Engineer: The target is the FAD-linked sulfhydryl oxidase of African swine fever virus: MLHWGPKFWRALHLYAIFFSDAPNWKEKYEAIQWILNFIESLPCTMCRHHAFSYLTKNPLTLNNSEDFQYWTFAFHNNVNKRLNKKIISWSEYKNIYEQSILKTIEYGKTDFIGAWSSL

The starting nanobody is: QVQLQESGGGLVQAGGSLRLSCAASGYTGSIKVTAWYRQAPGKEREFVAAILRSGSTRYADSVKGRFTISRDNAKNTVYLQMNSLKPEDTAVYYCAAMSGLEVPGDGYWGQGTQVTVSS

Modelled complex:
């Protein structure tokens, strides 16, 4: 359980960060398919159920990368709140993931797991 | 497709300054990260500085306080202002642009520009 969570969160947040700033309909369709496949790949049945329920109640926001990032941020906080884990503000999220990307570029390693690993 | 063109290299005395430019053309809206690397003879390519589309920056410790990376969005150009230059800054400087999730090394690279700092 713990070892797969940070890797799944890293994949989700990176996908949103590298999503287009001006997406066309095909890019939006691909993102929807990617999210559905991402949820199906979660290793626990209850995790998949909760993720689909969240998606139903909170539709994807795909107007640009920042909207998609906000969706992934809100989803992650929702899961962490349910698990009595730390939640963070939008500004903290932006700082953590921007600095994590820049450190990955400098060192050739990602530390997204380290930045939010306690959650 | 993205093409990168470096310019601004040359010969300068220790303590001097140079400003490198990395001009991007083609499908530049896909670029999320631009970085400078350098390679001295007989050494491996090393990270110098990076900037996100948002403006957030990071520097190698060896250049921090002396070099400044900046972005002109209207010109699709990233700059590296190099002050207080030292002979150990002598290298070919390369800019790189990244737009994908898979591998940072799969980004677009310029041809390089020579910087030579004499004592």
């Amino acid at each position: 359980m713990l070892h797969w969570g940070p890797k799944f969160w890293r994949a989700l947040h990176l996908y949103a960060i590298f999503f287009s700033d001006a997406p066309n309909w095909k890019e939006k369709y691909e993102a929807i398919q990617w999210i559905l496949n991402f949820i199906e790949s979660l290793p626990c049945t209850m995790c998949r159920h909760h993720a689909f329920s969240y998606l139903t109640k909170n539709p994807l926001t795909l107007n640009n990368s920042e909207d998609f990032q906000y969706w992934t941020f809100a989803f992650h906080n929702n899961v962490n709140k349910r698990l009595n884990k730390k939640i963070i503000s939008w500004s903290e999220y932006k700082n953590i993931y921007e600095q994590s990307i820049l450190k990955t570029i400098e060192y050739g390693k990602t530390d997204f797991i380290g930045a939010w690993s306690s959650l | 497709q993205v093409q990168l063109q470096e310019s601004g290299g040359g010969l300068v005395q220790a303590g001097g300054s140079l400003r490198l430019s990395c001009a991007a053309s083609g499908y530049t809206g896909s670029i999320k990260v631009t970085a400078w690397y350098r390679q001295a003879p007989g050494k491996e390519r090393e990270f110098v500085a990076a900037i996100l589309r948002s403006g957030s920056t990071r520097y190698a410790d060896s250049v921090k306080g002396r070099f400044t990376i900046s972005r002109d969005n209207a010109k699709n150009t990233v700059y590296l202002q190099m002050n207080s230059l030292k002979p150990e800054d002598t290298a070919v400087y390369y800019c790189a642009a990244m737009s994908g999730l898979e591998v940072p090394g799969d980004g677009y690279w310029g041809q390089g520009t020579q910087v030579t700092v004499s004592s």

How does it sit?

Analyst: Numbering each chain sequentially, binder K32 and R53 form salt bridges with target loop residue D21. Binder V33, F47, M98 and L101 cover a hydrophobic patch around the target's helical F18 and I105, while CDR2 lies along target E98 to E106. All structures and effects on binding here are computed, not measured.

Engineer: In CDR3, S99 grazes target F18. How does the S99->N variant bind?

Analyst: About as the start does, by prediction. Asparagine still only brushes F18, probably too peripherally to matter, so serine stays.

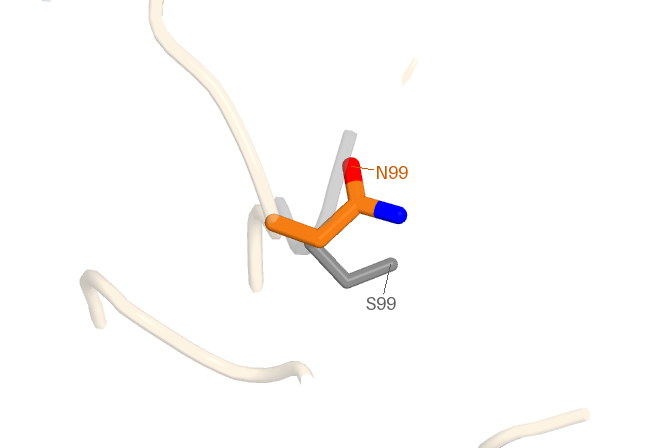
S99->N, with no target residue near enough to draw; close-ups show old side chains gray, new ones orange and target residues blue. Here and below, any dashes link polar atoms that lie close in one sampled model; the text follows the consensus of the predictions, so the two can differ.

Engineer: In CDR2, S56 hydrogen-bonds to target E98. Does S56->N reduce binding?

Analyst: No, predicted binding holds. Asparagine keeps that bond, adds one to target Q99 and touches L102, yet brings no advantage and is not kept.

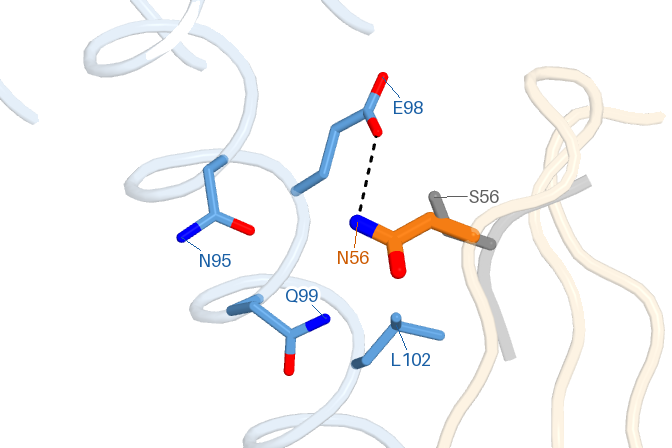
S56->N beside target E98, Q99 and L102.

Engineer: CDR1's V33 rests against target F18 and I105, and CDR3's P104 skims I105. Would V33->F with P104->E raise or lower binding?

Analyst: Neither, the predictions suggest. Phenylalanine also reaches target I101, but binder M98 loses I105 and the glutamate finds no steady partner. Gains and losses may cancel, and the start stands.

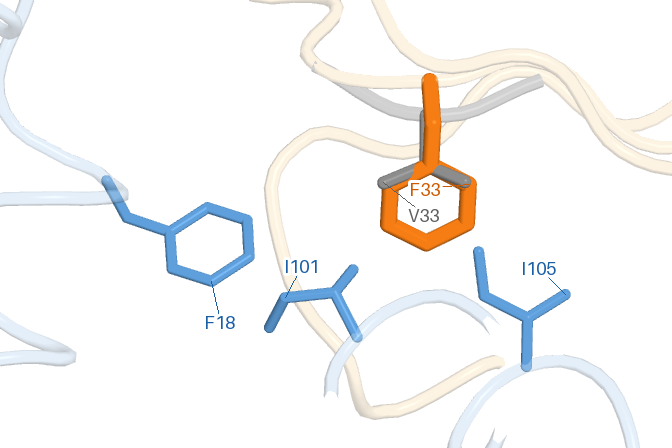
V33->F among target F18, I101 and I105.

Engineer: CDR2's S54 also hydrogen-bonds to target E98. Which way, if any, would S54->H move binding?

Analyst: Downward, in the model. Histidine keeps the bond and presses against E98, while binder R58 loses its packing against target E106. The ring may be too bulky for CDR2 to settle as before.

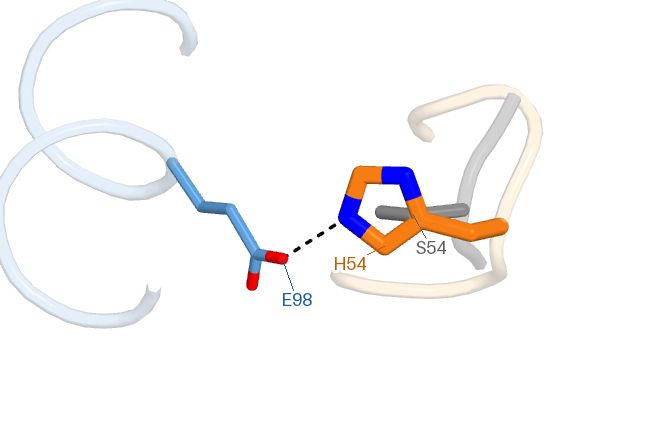
S54->H beside target E98.

Engineer: S56 bonds to target E98, and CDR3's G100 grazes target F18. How does a variant with S56->A and G100->K bind?

Analyst: More tightly than the start, by prediction, making it the best design so far. Alanine trades the hydrogen bond for packing against E98, and lysine still hardly meets F18. The contacts don't explain the gain, and neither swap can be credited alone.

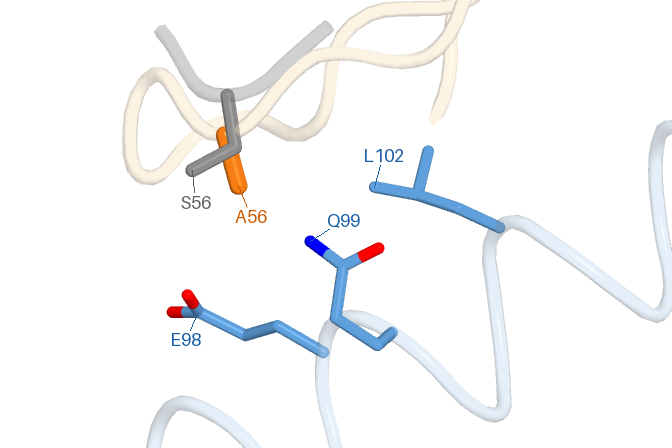
S56->A near target E98, Q99 and L102.

Engineer: That K100 brushes target F18, while G107, also in CDR3, has no steady contact. Does K100->G with G107->A reduce binding?

Analyst: Yes, predicted binding falls. Neither position changes its contacts, but binder V33 loses target F18. Either lysine at 100 or flexible glycine at 107 might support the loop's shape, and both stay.

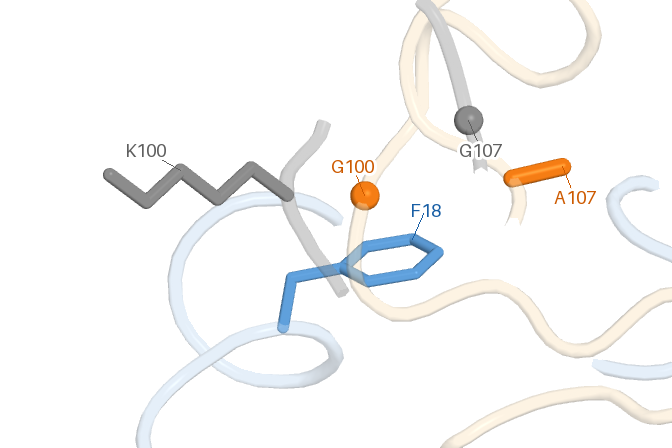
K100->G and G107->A with target F18.

Engineer: CDR2's R53 forms a salt bridge with target D21. Would R53->K raise or lower binding?

Analyst: It is expected to raise it, and the swap carries forward. Lysine keeps the bridge and also nestles against D21, which may reflect a better fit in this setting.

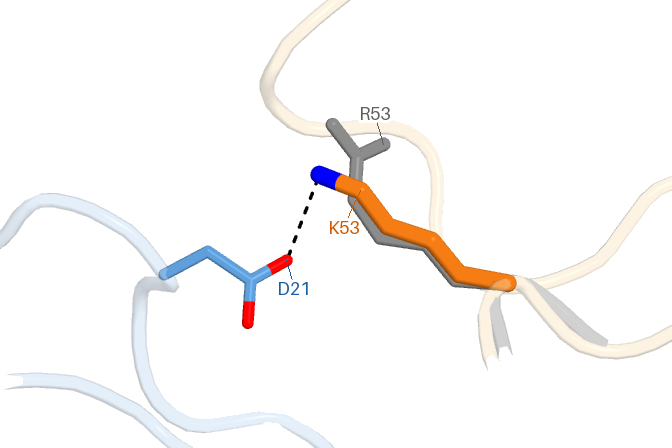
R53->K beside target D21.

Engineer: CDR1's K32 pairs with target D21, lies against F18 and hydrogen-bonds to the backbone of I17 and F19. Where would K32->L move binding?

Analyst: Downward, as computed. Leucine touches target F18 and W116 but cannot make those polar links. Binder K53 takes over the backbone bonds, while V33 and L101 lose target F18. The charged tip of K32 probably anchors this region.

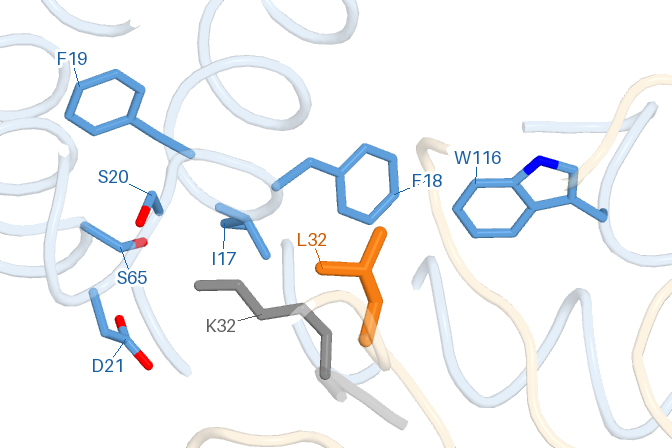
K32->L with target I17, F18, F19, D21 and W116.

Engineer: CDR3's E102 has no lasting target contact. How does the E102->R variant compare with the best design so far?

Analyst: It is predicted to bind slightly more tightly, and is kept. Arginine only skims target W116, but binder A35, E44 and F47 gain contacts with target F112, T110 and K109, respectively. The benefit may be indirect.

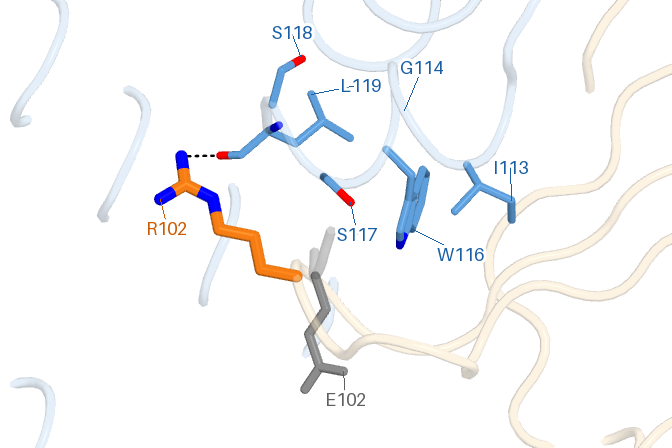
E102->R near target I113, W116 and S117.

Engineer: Next door, L101 sits against target L14, F18 and L119. Does L101->W reduce binding?

Analyst: No, modelled binding holds. Tryptophan keeps L14 and F18 and exchanges L119 for target I101, T104 and W116, as framework contacts rearrange. The patch seems to accept a larger hydrophobic group without rewarding it, so leucine stays.

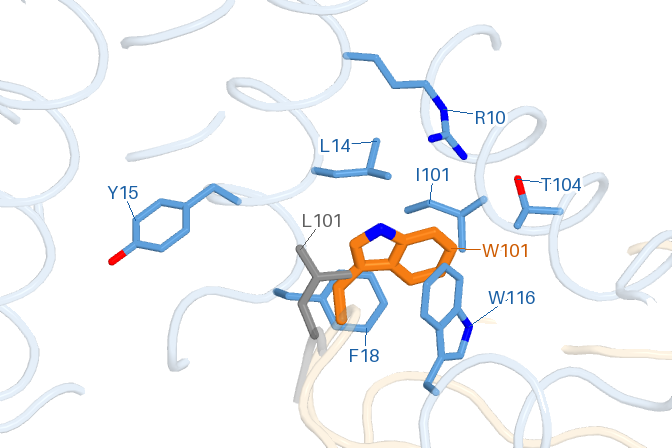
L101->W among target L14, F18, I101, T104 and W116.

Engineer: CDR3's M98 lies against target F112 and W116, and R102 grazes W116. Would M98->A with R102->D raise or lower binding?

Analyst: Lower it, the predictions say. Alanine touches target I113 and W116 but loses F112, while aspartate meets target S117. Losing methionine's reach across two aromatic rings could be the cost, though this pair alone cannot show that.

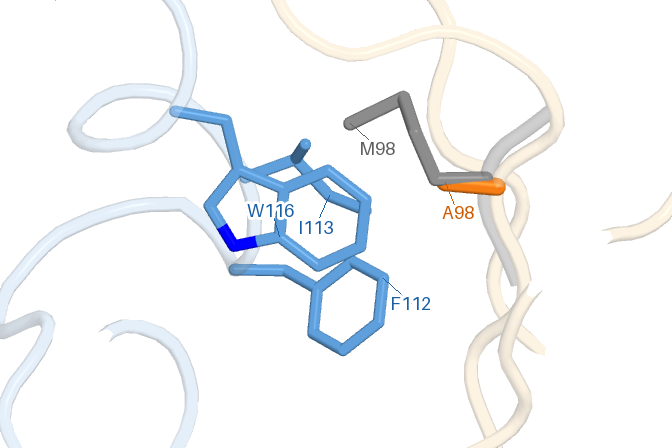
M98->A beside target F112, I113 and W116.

Engineer: Given that light touch on target W116, which way would R102->V move binding?

Analyst: Predicted binding stays put, and arginine remains. Valine has no steady contact, suggesting that positive charge is not essential here.

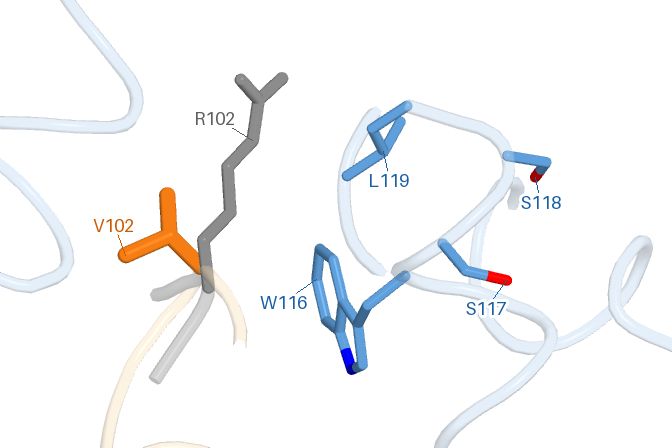
R102->V near target W116 through L119.

Engineer: CDR3's A97 just reaches target F112. How does the A97->I variant bind?

Analyst: Much like the best design so far, in the model, so it is not adopted. Isoleucine brushes target F112 and W116. Binder A35 and M98 lose F112, perhaps offset by new hydrogen bonds from CDR1 to target D21 and S65.

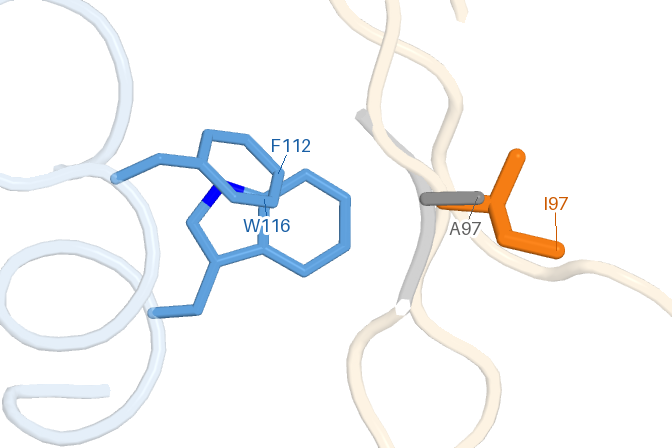
A97->I near target F112 and W116.

Engineer: Its neighbour A96 rests on target F112. Does A96->L reduce binding?

Analyst: No, computed binding holds, and alanine stays. Leucine has no stable contact, and binder A35 and Y37 also lose F112. New polar links, including a salt bridge from binder E44 to target K109, may compensate.

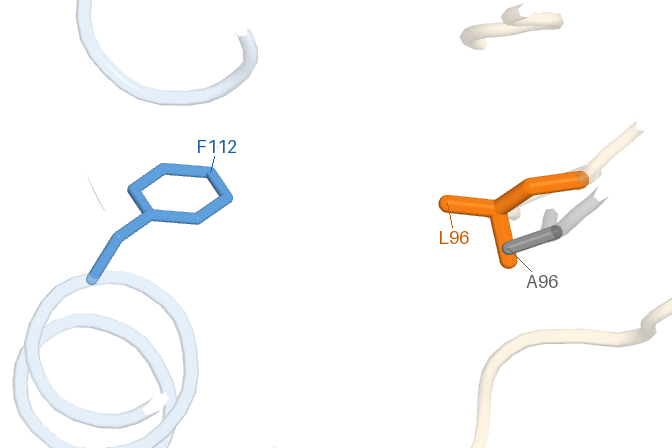
A96->L near target F112.

Engineer: Back to R102, at the edge of target W116. Would R102->D alone raise or lower binding?

Analyst: Neither, by prediction, so it is not kept. The pose shifts, and aspartate hydrogen-bonds to the backbone of target F112. That tolerance points to M98->A, alone or in combination, as the likely problem in the earlier pair.

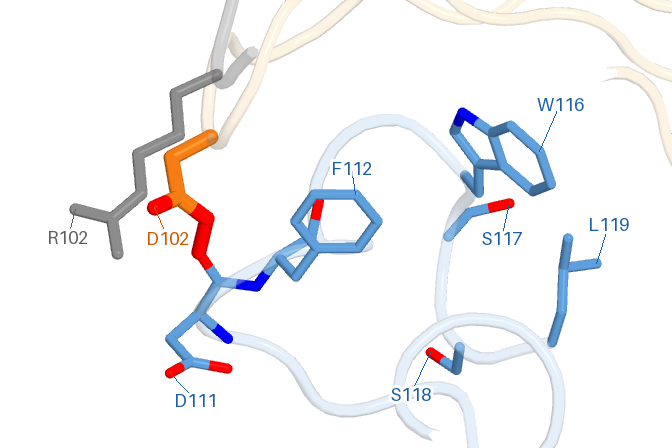
R102->D with target D111, F112 and W116.

Engineer: K53 in CDR2 pairs with target D21. In what direction, if any, would K53->R move binding?

Analyst: None is predicted, and lysine stays. Arginine keeps the salt bridge, and binder R45 gains a bond to the backbone of target T110. The contacts don't explain why lysine's earlier advantage disappears; it may depend on the surrounding sequence.

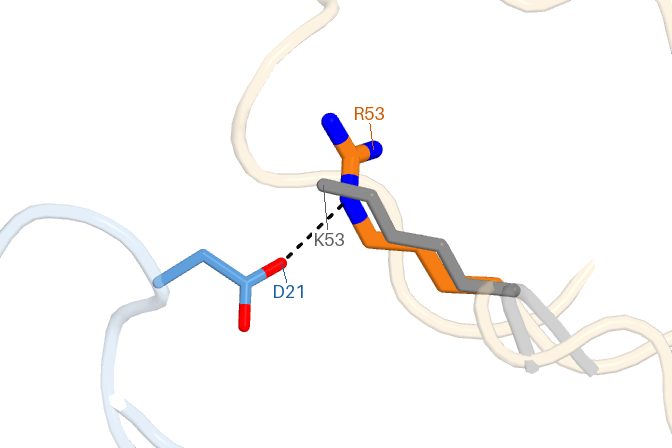
K53->R beside target D21.

Engineer: Which design ranks best overall?

Analyst: The one carrying R53->K, S56->A, G100->K and E102->R. Its interface is confidently modelled, and it is predicted to bind far better than the start: QVQLQESGGGLVQAGGSLRLSCAASGYTGSIKVTAWYRQAPGKEREFVAAILKSGATRYADSVKGRFTISRDNAKNTVYLQMNSLKPEDTAVYYCAAMSKLRVPGDGYWGQGTQVTVSS

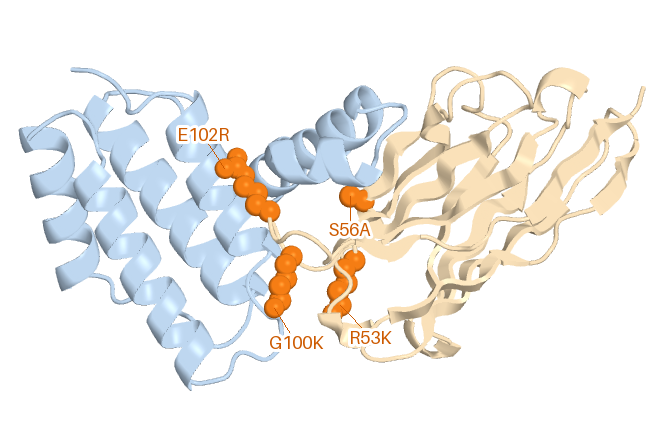
The final complex, with the target pale blue, the binder pale orange and side chains that differ from the start as orange spheres.

Engineer: What does this target want from a binder?

Analyst: The predictions favor positive charge beside target D21: lysine at binder 32, which also bonds to the target backbone, and lysine or arginine at 53. They favor hydrophobic cover too, with binder V33 and M98 on target F112 and W116, F47 on target I105, and leucine or tryptophan at 101 on target L14 and F18.

Beside target E98, the best design uses small side chains, S54 and A56, while binder R58 pairs with target E106. A56 is supported only together with K100, whose backbone bonds to target W116 in the final model. Binder position 102 tolerates varied chemistry.

The predictions argue against leucine at 32, histidine at 54, K100->G combined with G107->A, and probably shortening M98. Extra bulk at 96, 97 or 101 brings no expected gain.